# A nanobody against an AB hydrolase-1 domain-containing protein

A leucine on a helix, close to a stretch of beta strand, marks the patch examined here on an AB hydrolase-1 domain-containing protein. The binder is a 125-residue nanobody. All structures and binding outcomes are computed, and none is measured.

Target, possibly one domain of the protein: MLSFFVASSADGRVRVRHGYFGQIPETLRTRLSVRVAGTGPDVVLIHGLGASSRYFTPLAQELSRDHRVIVPELPGHGKNMDDGRPVSVARFAHEVSLALRTLNVKDAVILGHSMGAQVSIEIARSRPELLKHLIIAAPAVNDREDTLFRQARRLLQDFPHELNAVKAILLVDYLRCGIPWWAKSCAQMLDYPTIDYLGSVPVPVDVVCGTKDSLSPPDFGLRLVADAPNAKLSVFEDAAHGFNYSHFEQLAQLVRAAG

Starting nanobody: QVQLQESGGGLVQAGGSLRLSCAASGRTDSIIFMGWFRQAPGKEREFVAAIWLDNDEIKYVDSVKGRFTISRDNSKNTVYLEMNSLKPEDTAVYYCGAFALERKNKAKAQVEKYWGQGTQVTVSS

Backbone model:
Amino acid sequence: MLSFFVASSADGRVRVRHGYFGQIPETLRTRLSVRVAGTGPDVVLIHGLGASSRYFTPLAQELSRDHRVIVPELPGHGKNMDDGRPVSVARFAHEVSLALRTLNVKDAVILGHSMGAQVSIEIARSRPELLKHLIIAAPAVNDREDTLFRQARRLLQDFPHELNAVKAILLVDYLRCGIPWWAKSCAQMLDYPTIDYLGSVPVPVDVVCGTKDSLSPPDFGLRLVADAPNAKLSVFEDAAHGFNYSHFEQLAQLVRAAG
Amino acid sequence: QVQLQESGGGLVQAGGSLRLSCAASGRTDSIIFMGWFRQAPGKEREFVAAIWLDNDEIKYVDSVKGRFTISRDNSKNTVYLEMNSLKPEDTAVYYCGAFALERKNKAKAQVEKYWGQGTQVTVSS
Repeated sequence: MLSFFVASSADGRVRVRHGYFGQIPETLRTRLSVRVAGTGPDVVLIHGLGASSRYFTPLAQELSRDHRVIVPELPGHGKNMDDGRPVSVARFAHEVSLALRTLNVKDAVILGHSMGAQVSIEIARSRPELLKHLIIAAPAVNDREDTLFRQARRLLQDFPHELNAVKAILLVDYLRCGIPWWAKSCAQMLDYPTIDYLGSVPVPVDVVCGTKDSLSPPDFGLRLVADAPNAKLSVFEDAAHGFNYSHFEQLAQLVRAAG
Repeated sequence: QVQLQESGGGLVQAGGSLRLSCAASGRTDSIIFMGWFRQAPGKEREFVAAIWLDNDEIKYVDSVKGRFTISRDNSKNTVYLEMNSLKPEDTAVYYCGAFALERKNKAKAQVEKYWGQGTQVTVSS
């Protein structure tokens, strides 16, 4: 049974049905809420820590005009229930990959935001047949000296720069995620070796950073592309961490240029 | 249009020192990052040290901390790498990299990467 919903620019609302993918073997089957909109070449949008598919709505609506846009929600996020299984970036990537296979995704542009960038890197490394191009927007910074408290503080420092609509979406999503799952996921995000793994991604990569983003500043983006010949860096002016919402038109242009 | 010229490589015994230089020329006003990378035979290129020119932030890879020092000469668009207490595992071709921020429109800029030709550093035991 396929769980899906459709975002429509005329309607602006979607019906979400949480279910499971009927062709996945019972021992590997997972339930994943996925928003699907439009027809055409595949685009996959992967959200970050504590968020949901909701902050991708403007980007998904714009891209759905000429793409099939697929927006999965990670385990324990959005409308997916916490199933108590161990958290890791690799687990998130595996479960998203299974959902994408069930939807017959091939040669997609995959865009990951924040922790979703790490999930997307892991998908590209383990299942390169799923995508032709990787975009990592505001990629989560892993600093071996960084802590949960520093991450929470950086989130608070970023928040005043966000649009009110983004604030409202994220407050609901963070409450739905809950502190224990958020903390476990954050710990795994901090441990993922983003810089080391980016160079092994076998497809072209675009890295995007915003000038007002205190969580993923442009200097981290420079570090990422310095060691990755397959990677380019774009910097968006006046963009805070939630620029996947506020600067969706510029991201849509990057997606269309990729494919 | 940025050209990078490295110098200062060579052969040195373990425990010795070398100083690498990288001079940038051409359109240097847009450079925001200069740094050093190295590639040993049969290995991938790795980051060594860098300086961000807008705020003078410096980063090193862990294996060279305390032994290598990066610095710059503001008047000459030149970056230096002082390499002390050299070990055989530091043997590599050292590349200078400069990254320039090039505006594409009023809301977006893109980083262009420029590389030097590399200079050989060989540390004998």

Numbering is sequential along each chain, with no antibody scheme. Each step swaps nanobody residues in the parent, the best design so far. The starting design has no reliably predicted docking position.

## K113F

What does phenylalanine do in place of Lys113 in CDR3? Predicted binding is weaker. The swap trades a flexible, charged side chain for an aromatic ring, but neither design docks reliably, so contacts cannot explain the difference. Lys113 stays.

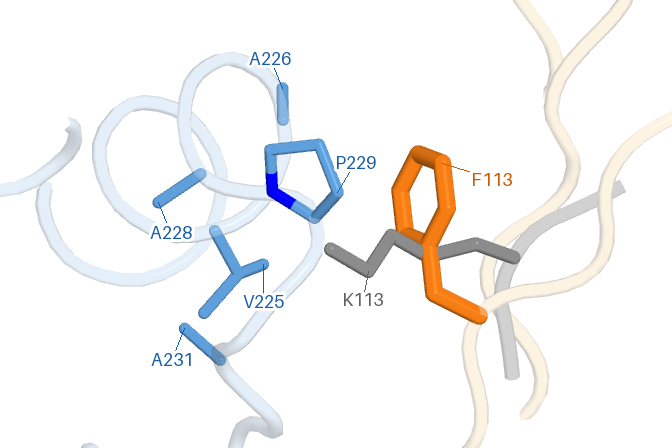
K113F beside target Val225, Ala228 and Ala231, with the old side chain gray, the new one orange and target residues blue. Only one of the repeated predictions is pictured each time, with dashes for its possible hydrogen bonds; some don't hold up in repeat predictions, and the text doesn't count them.

## V111Q

How does glutamine compare with Val111 in CDR3? Predicted affinity falls. Glutamine is longer and more polar, but with both placements uncertain, no particular contact can be blamed. The parent stands.

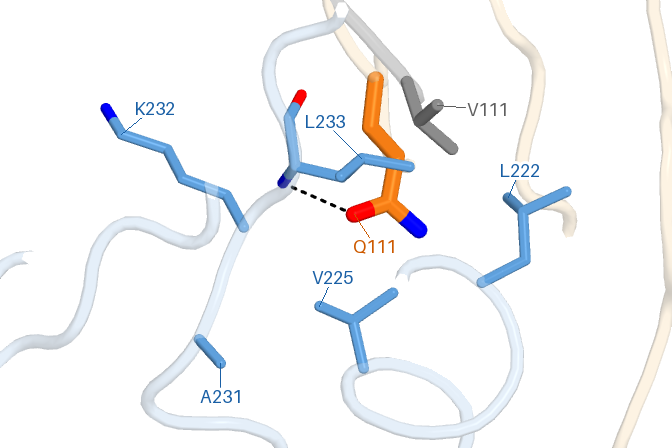
V111Q with target Leu222, Val225 and Leu233.

## D54S

What happens when Asp54 in CDR2 becomes serine? Predicted binding is stronger, and this design becomes the parent. The nanobody now has a defined position, although Ser54 makes no consistent contact with the target. Removing a negative charge may help a loop that lies near target Asp219, but the contacts do not establish this.

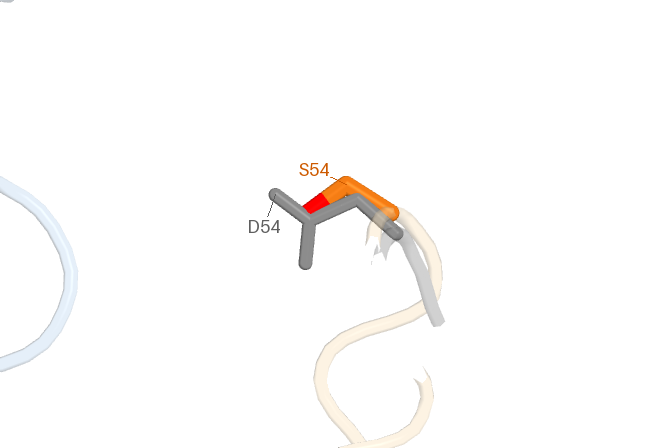
D54S, with no target residue near enough to draw.

## E57M/F99A/A107G

What follows from swapping Glu57 in CDR2 together with Phe99 and Ala107 in CDR3? Predicted affinity falls sharply, and the docking becomes uncertain. In the parent, Glu57 sits near the like-charged target Asp219, Phe99 rests against target Leu222, Val225 and Ala226, and Ala107 forms a backbone hydrogen bond with target Glu237.

Methionine removes a possible repulsion, but alanine gives up the ring and glycine loosens the backbone. Those costs may dominate, though the swaps cannot be separated. None is kept.

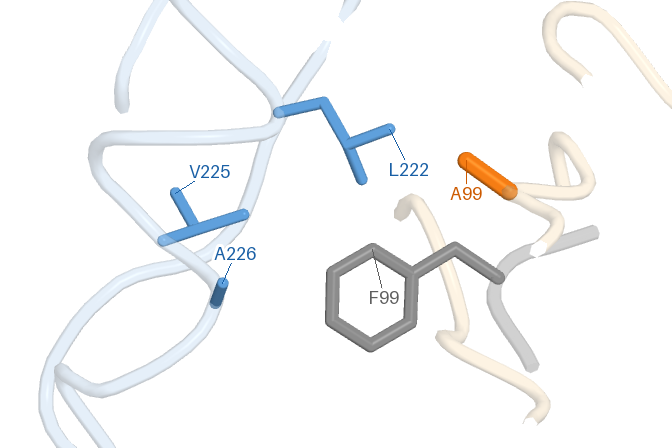
F99A with target Leu222, Val225 and Ala226.

## L101F/R103L

How does CDR3 fare with phenylalanine at 101 and leucine at 103? Predicted binding is much weaker, with no dependable placement. The parent's Leu101 lies against target Val235, and its Arg103 forms a salt bridge with target Glu237. Leucine cannot supply that charge, and the ring may fit poorly at 101. Both swaps are dropped.

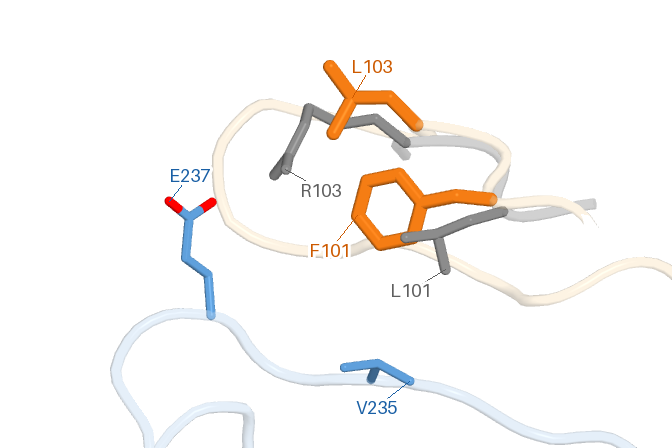
L101F/R103L with target Val235 and Glu237.

## N55G/L101S/V111A

What do smaller side chains at 55 in CDR2 and at 101 and 111 in CDR3 bring? Predicted affinity drops steeply, and the model no longer settles on a position. The parent's Asn55 only grazes target Asp219, while Leu101 covers target Val235. Val111 touches target Leu222 and Leu233 and pairs its backbone with the latter. Losing nonpolar contact is a plausible cause, but no single swap is isolated. The parent remains.

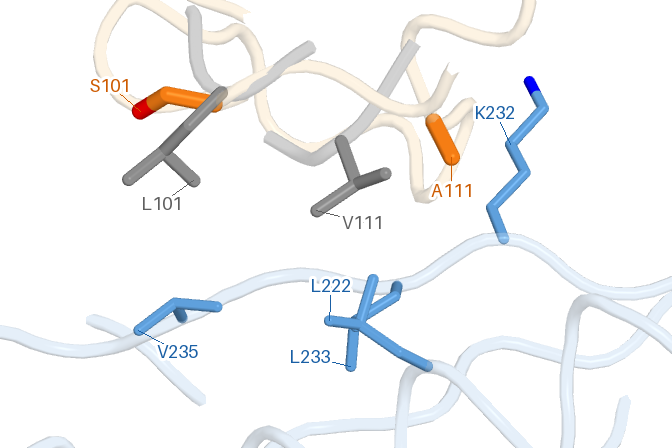
V111A and L101S, laid onto the parent's pose, with target Leu222, Leu233 and Val235.

## I32S/A107G/A109P

What comes of serine at 32 in CDR1, with glycine at 107 and proline at 109 in CDR3? Predicted binding is far weaker, and the docking is unresolved. In the parent, Ile32 contacts target Leu222, while Ala107 and Ala109 form backbone hydrogen bonds with target Glu237 and Val235. Proline lacks an amide hydrogen and glycine adds flexibility, so either could disturb this strand-like pairing. All three swaps are discarded.

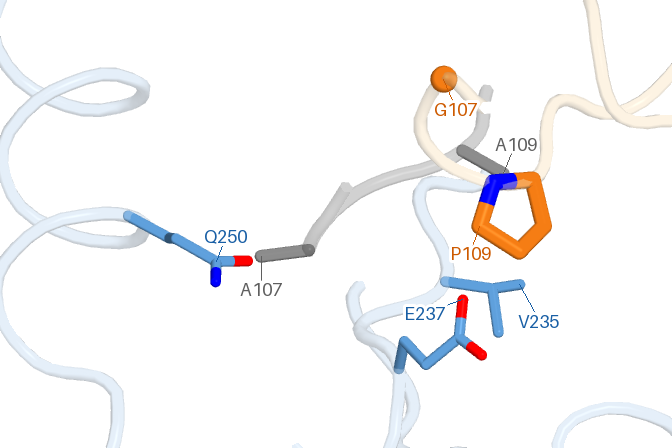
A109P and A107G with target Val235, Glu237 and Gln250.

## N55D

What is the effect of aspartate in place of Asn55 in CDR2? Predicted affinity falls a long way, and no reliable placement remains. Asn55 lightly touches target Asp219. Aspartate has almost the same shape but is negatively charged, which makes repulsion the likely explanation. Asn55 stays.

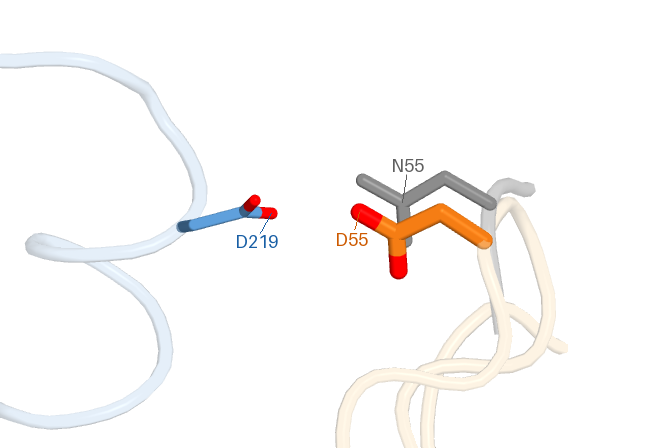
N55D with target Asp219.

## W52F/A109L/Q110R

How does phenylalanine at 52 in CDR2 combine with leucine at 109 and arginine at 110 in CDR3? Predicted binding is much weaker, and the position becomes doubtful. The parent's Trp52 hydrogen-bonds to target Asp219 and rests against it and Leu222. Ala109 pairs with the backbone of target Val235, and Gln110 brushes target Lys232, Leu233 and Ser234.

Phenylalanine cannot make tryptophan's side-chain bond, and arginine brings positive charge near the target lysine. Which change matters is unclear, and the parent stands.

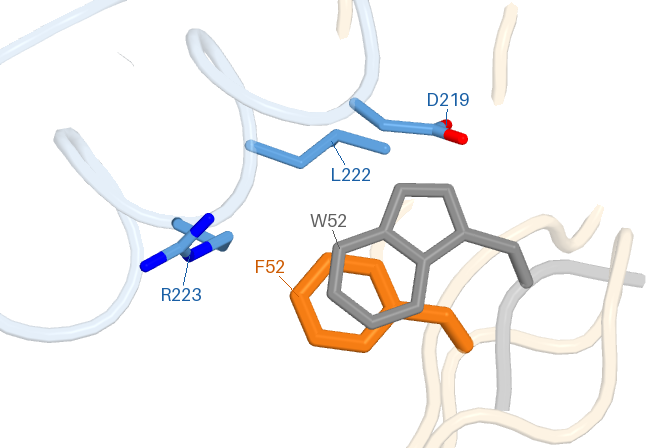
W52F with target Asp219, Leu222 and Arg223.

## F33I/R103L

What results from isoleucine at 33 in CDR1 and leucine at 103 in CDR3? Predicted affinity falls heavily, leaving no trustworthy docking. The swaps remove the Phe33 ring from target Leu222 and the Arg103 charge from target Glu237. Both variants carrying R103L fare badly, which suggests the salt bridge matters, although that swap is never made alone. Neither change is kept.

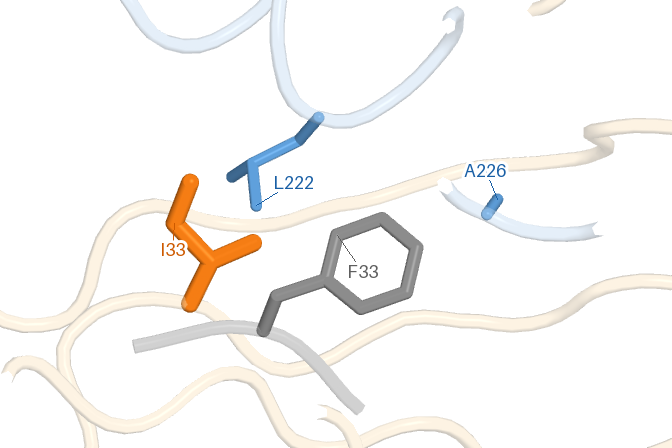
F33I with target Leu222 and Ala226.

## I32A/A109L

What happens with alanine at 32 in CDR1 and leucine at 109 in CDR3? Predicted binding is much stronger, and both swaps enter the new parent. Ala32 only skims target Leu222, where isoleucine made fuller contact. Leu109 keeps the backbone hydrogen bond to target Val235 and adds side-chain contact with it.

That nonpolar contact may help, but the pair shares the credit. A109L also appears in W52F/A109L/Q110R, so its outcome evidently depends on the accompanying swaps.

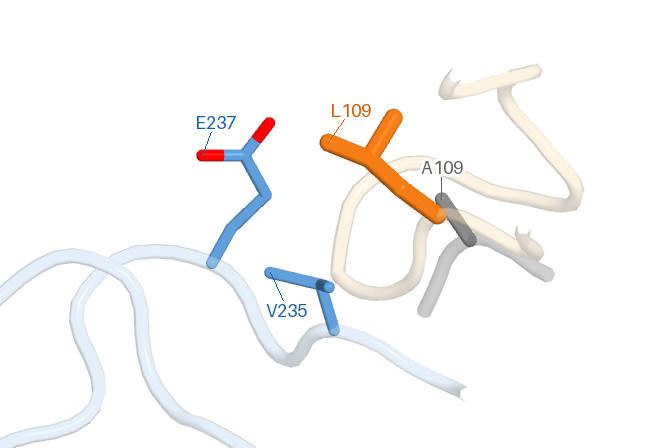
A109L with target Val235 and Glu237.

## L109V

How does valine compare with Leu109 in CDR3? Predicted affinity falls sharply, and the placement turns uncertain. Leu109 meets target Val235 through both backbone and side chain. Valine is shorter and branches closer to the backbone, so it may fit that spot poorly. Size alone is an incomplete explanation, since an earlier parent docks with alanine here. Leu109 stays.

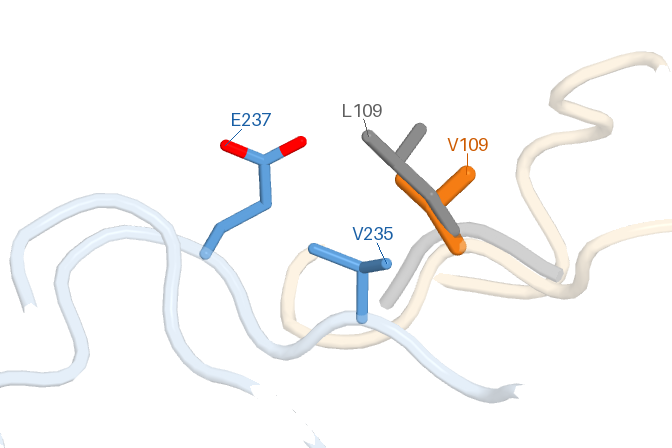
L109V with target Val235 and Glu237.

## L53W/K108I

What do tryptophan at 53 in CDR2 and isoleucine at 108 in CDR3 do? Predicted binding is far weaker, though the nanobody still docks. Neither residue at 53 contacts the target consistently. Ile108 touches target Phe236, as lysine does, and also reaches target Gln250, while Trp52 gains contact with target Leu222.

However, Leu109 loses its side-chain contact with target Val235, and Gln110 loses the hydrogen bonds it makes in this parent to target Ser234 and the Leu233 backbone. Those losses along the strand may outweigh the gains. The parent is retained.

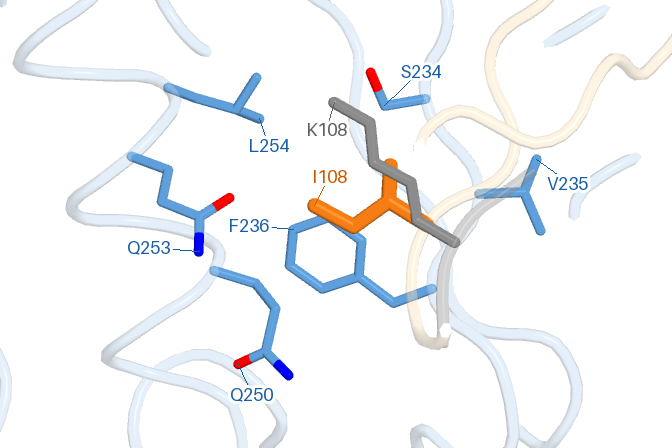
K108I with target Ser234, Val235, Phe236 and Gln250.

## N55S/F99P/L109Y

What follows from serine at 55 in CDR2, with proline at 99 and tyrosine at 109 in CDR3? Predicted affinity drops greatly, and no clear position emerges. The parent's Asn55 grazes target Asp219, Phe99 covers target Leu222, Val225 and Ala226, and Leu109 sits against target Val235. Proline removes the aromatic ring and constrains the backbone, while tyrosine may be too bulky. The effects are entangled, and none of the swaps is kept.

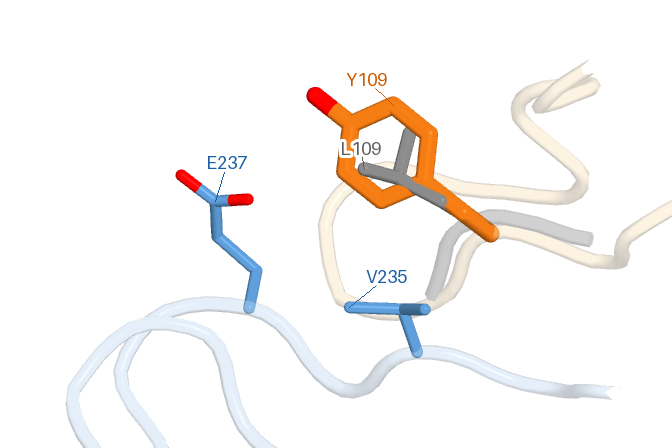
L109Y with target Val235 and Glu237.

## W52I/K108V/V111A

How does isoleucine at 52 in CDR2 work with valine at 108 and alanine at 111 in CDR3? Predicted binding is stronger, and all three swaps are kept. Ile52 still touches target Asp219 but lacks tryptophan's hydrogen bond to its backbone and contact with target Arg223. Val108 preserves the contact with target Phe236. Ala111 lets go of target Leu222 but keeps both its side-chain and backbone contacts with target Leu233.

Elsewhere, Asn55 gains a hydrogen bond to target Asp219, and Gln110 loses its bond to the target Leu233 backbone. Smaller side chains may let the loops settle better, but the contacts alone do not explain the gain.

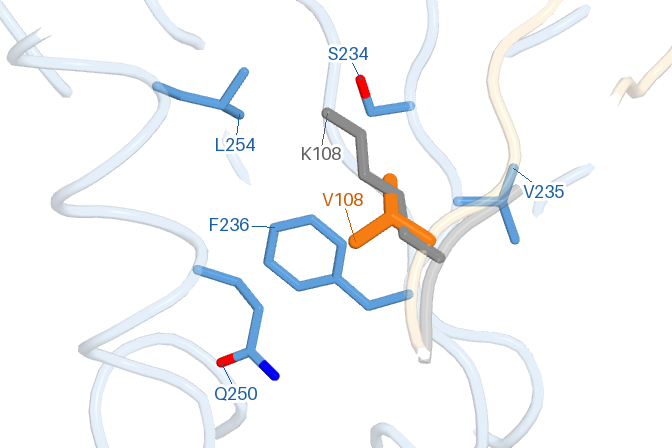
K108V with target Ser234, Val235 and Phe236.

## The resulting design

The best design carries I32A/W52I/D54S/K108V/A109L/V111A. Its predicted binding is much stronger than that of the start, and its interface is modelled with confidence.

Final nanobody: QVQLQESGGGLVQAGGSLRLSCAASGRTDSIAFMGWFRQAPGKEREFVAAIILSNDEIKYVDSVKGRFTISRDNSKNTVYLEMNSLKPEDTAVYYCGAFALERKNKAVLQAEKYWGQGTQVTVSS

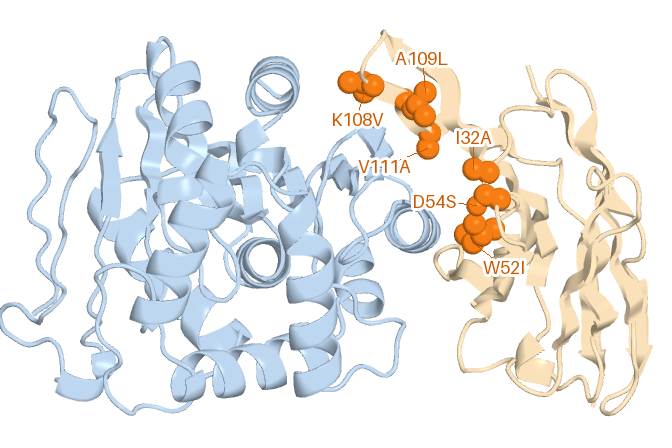
The whole final complex, with the target pale blue, the nanobody pale orange and side chains that differ from the start as orange spheres.

## What this target wants

The predictions favor backbone pairing along the target strand and the loop that follows it: nanobody positions 107, 109 and 111 bond to target Glu237, Val235 and Leu233. Leucine is preferred to valine at 109, although its side-chain contact with Val235 is not evident in the final model. Compact nonpolar residues fit at 108 and 111, and Gln110 bonds to target Ser234.

On the target helix, the predictions favor aromatic cover, with nanobody Phe33, Phe37 and Phe99 around target Leu222, Val225 and Ala226, and Phe47 against target Arg223. Nanobody Arg103 and Lys59 supply positive partners for target Glu237 and Asp143, while Lys113 bonds to the backbone of target Val225, Ala228 and Ala231. Near target Asp219, neutral residues are favored at 54 and 55, though Glu57 is tolerated.

The predictions argue against aspartate at 54 or 55, valine at 109, glutamine at 111 and phenylalanine at 113. Less certainly, because these swaps come only in groups, they also disfavor glycine or proline in the paired stretch and the loss of Phe33, Phe99, Leu101 or Arg103.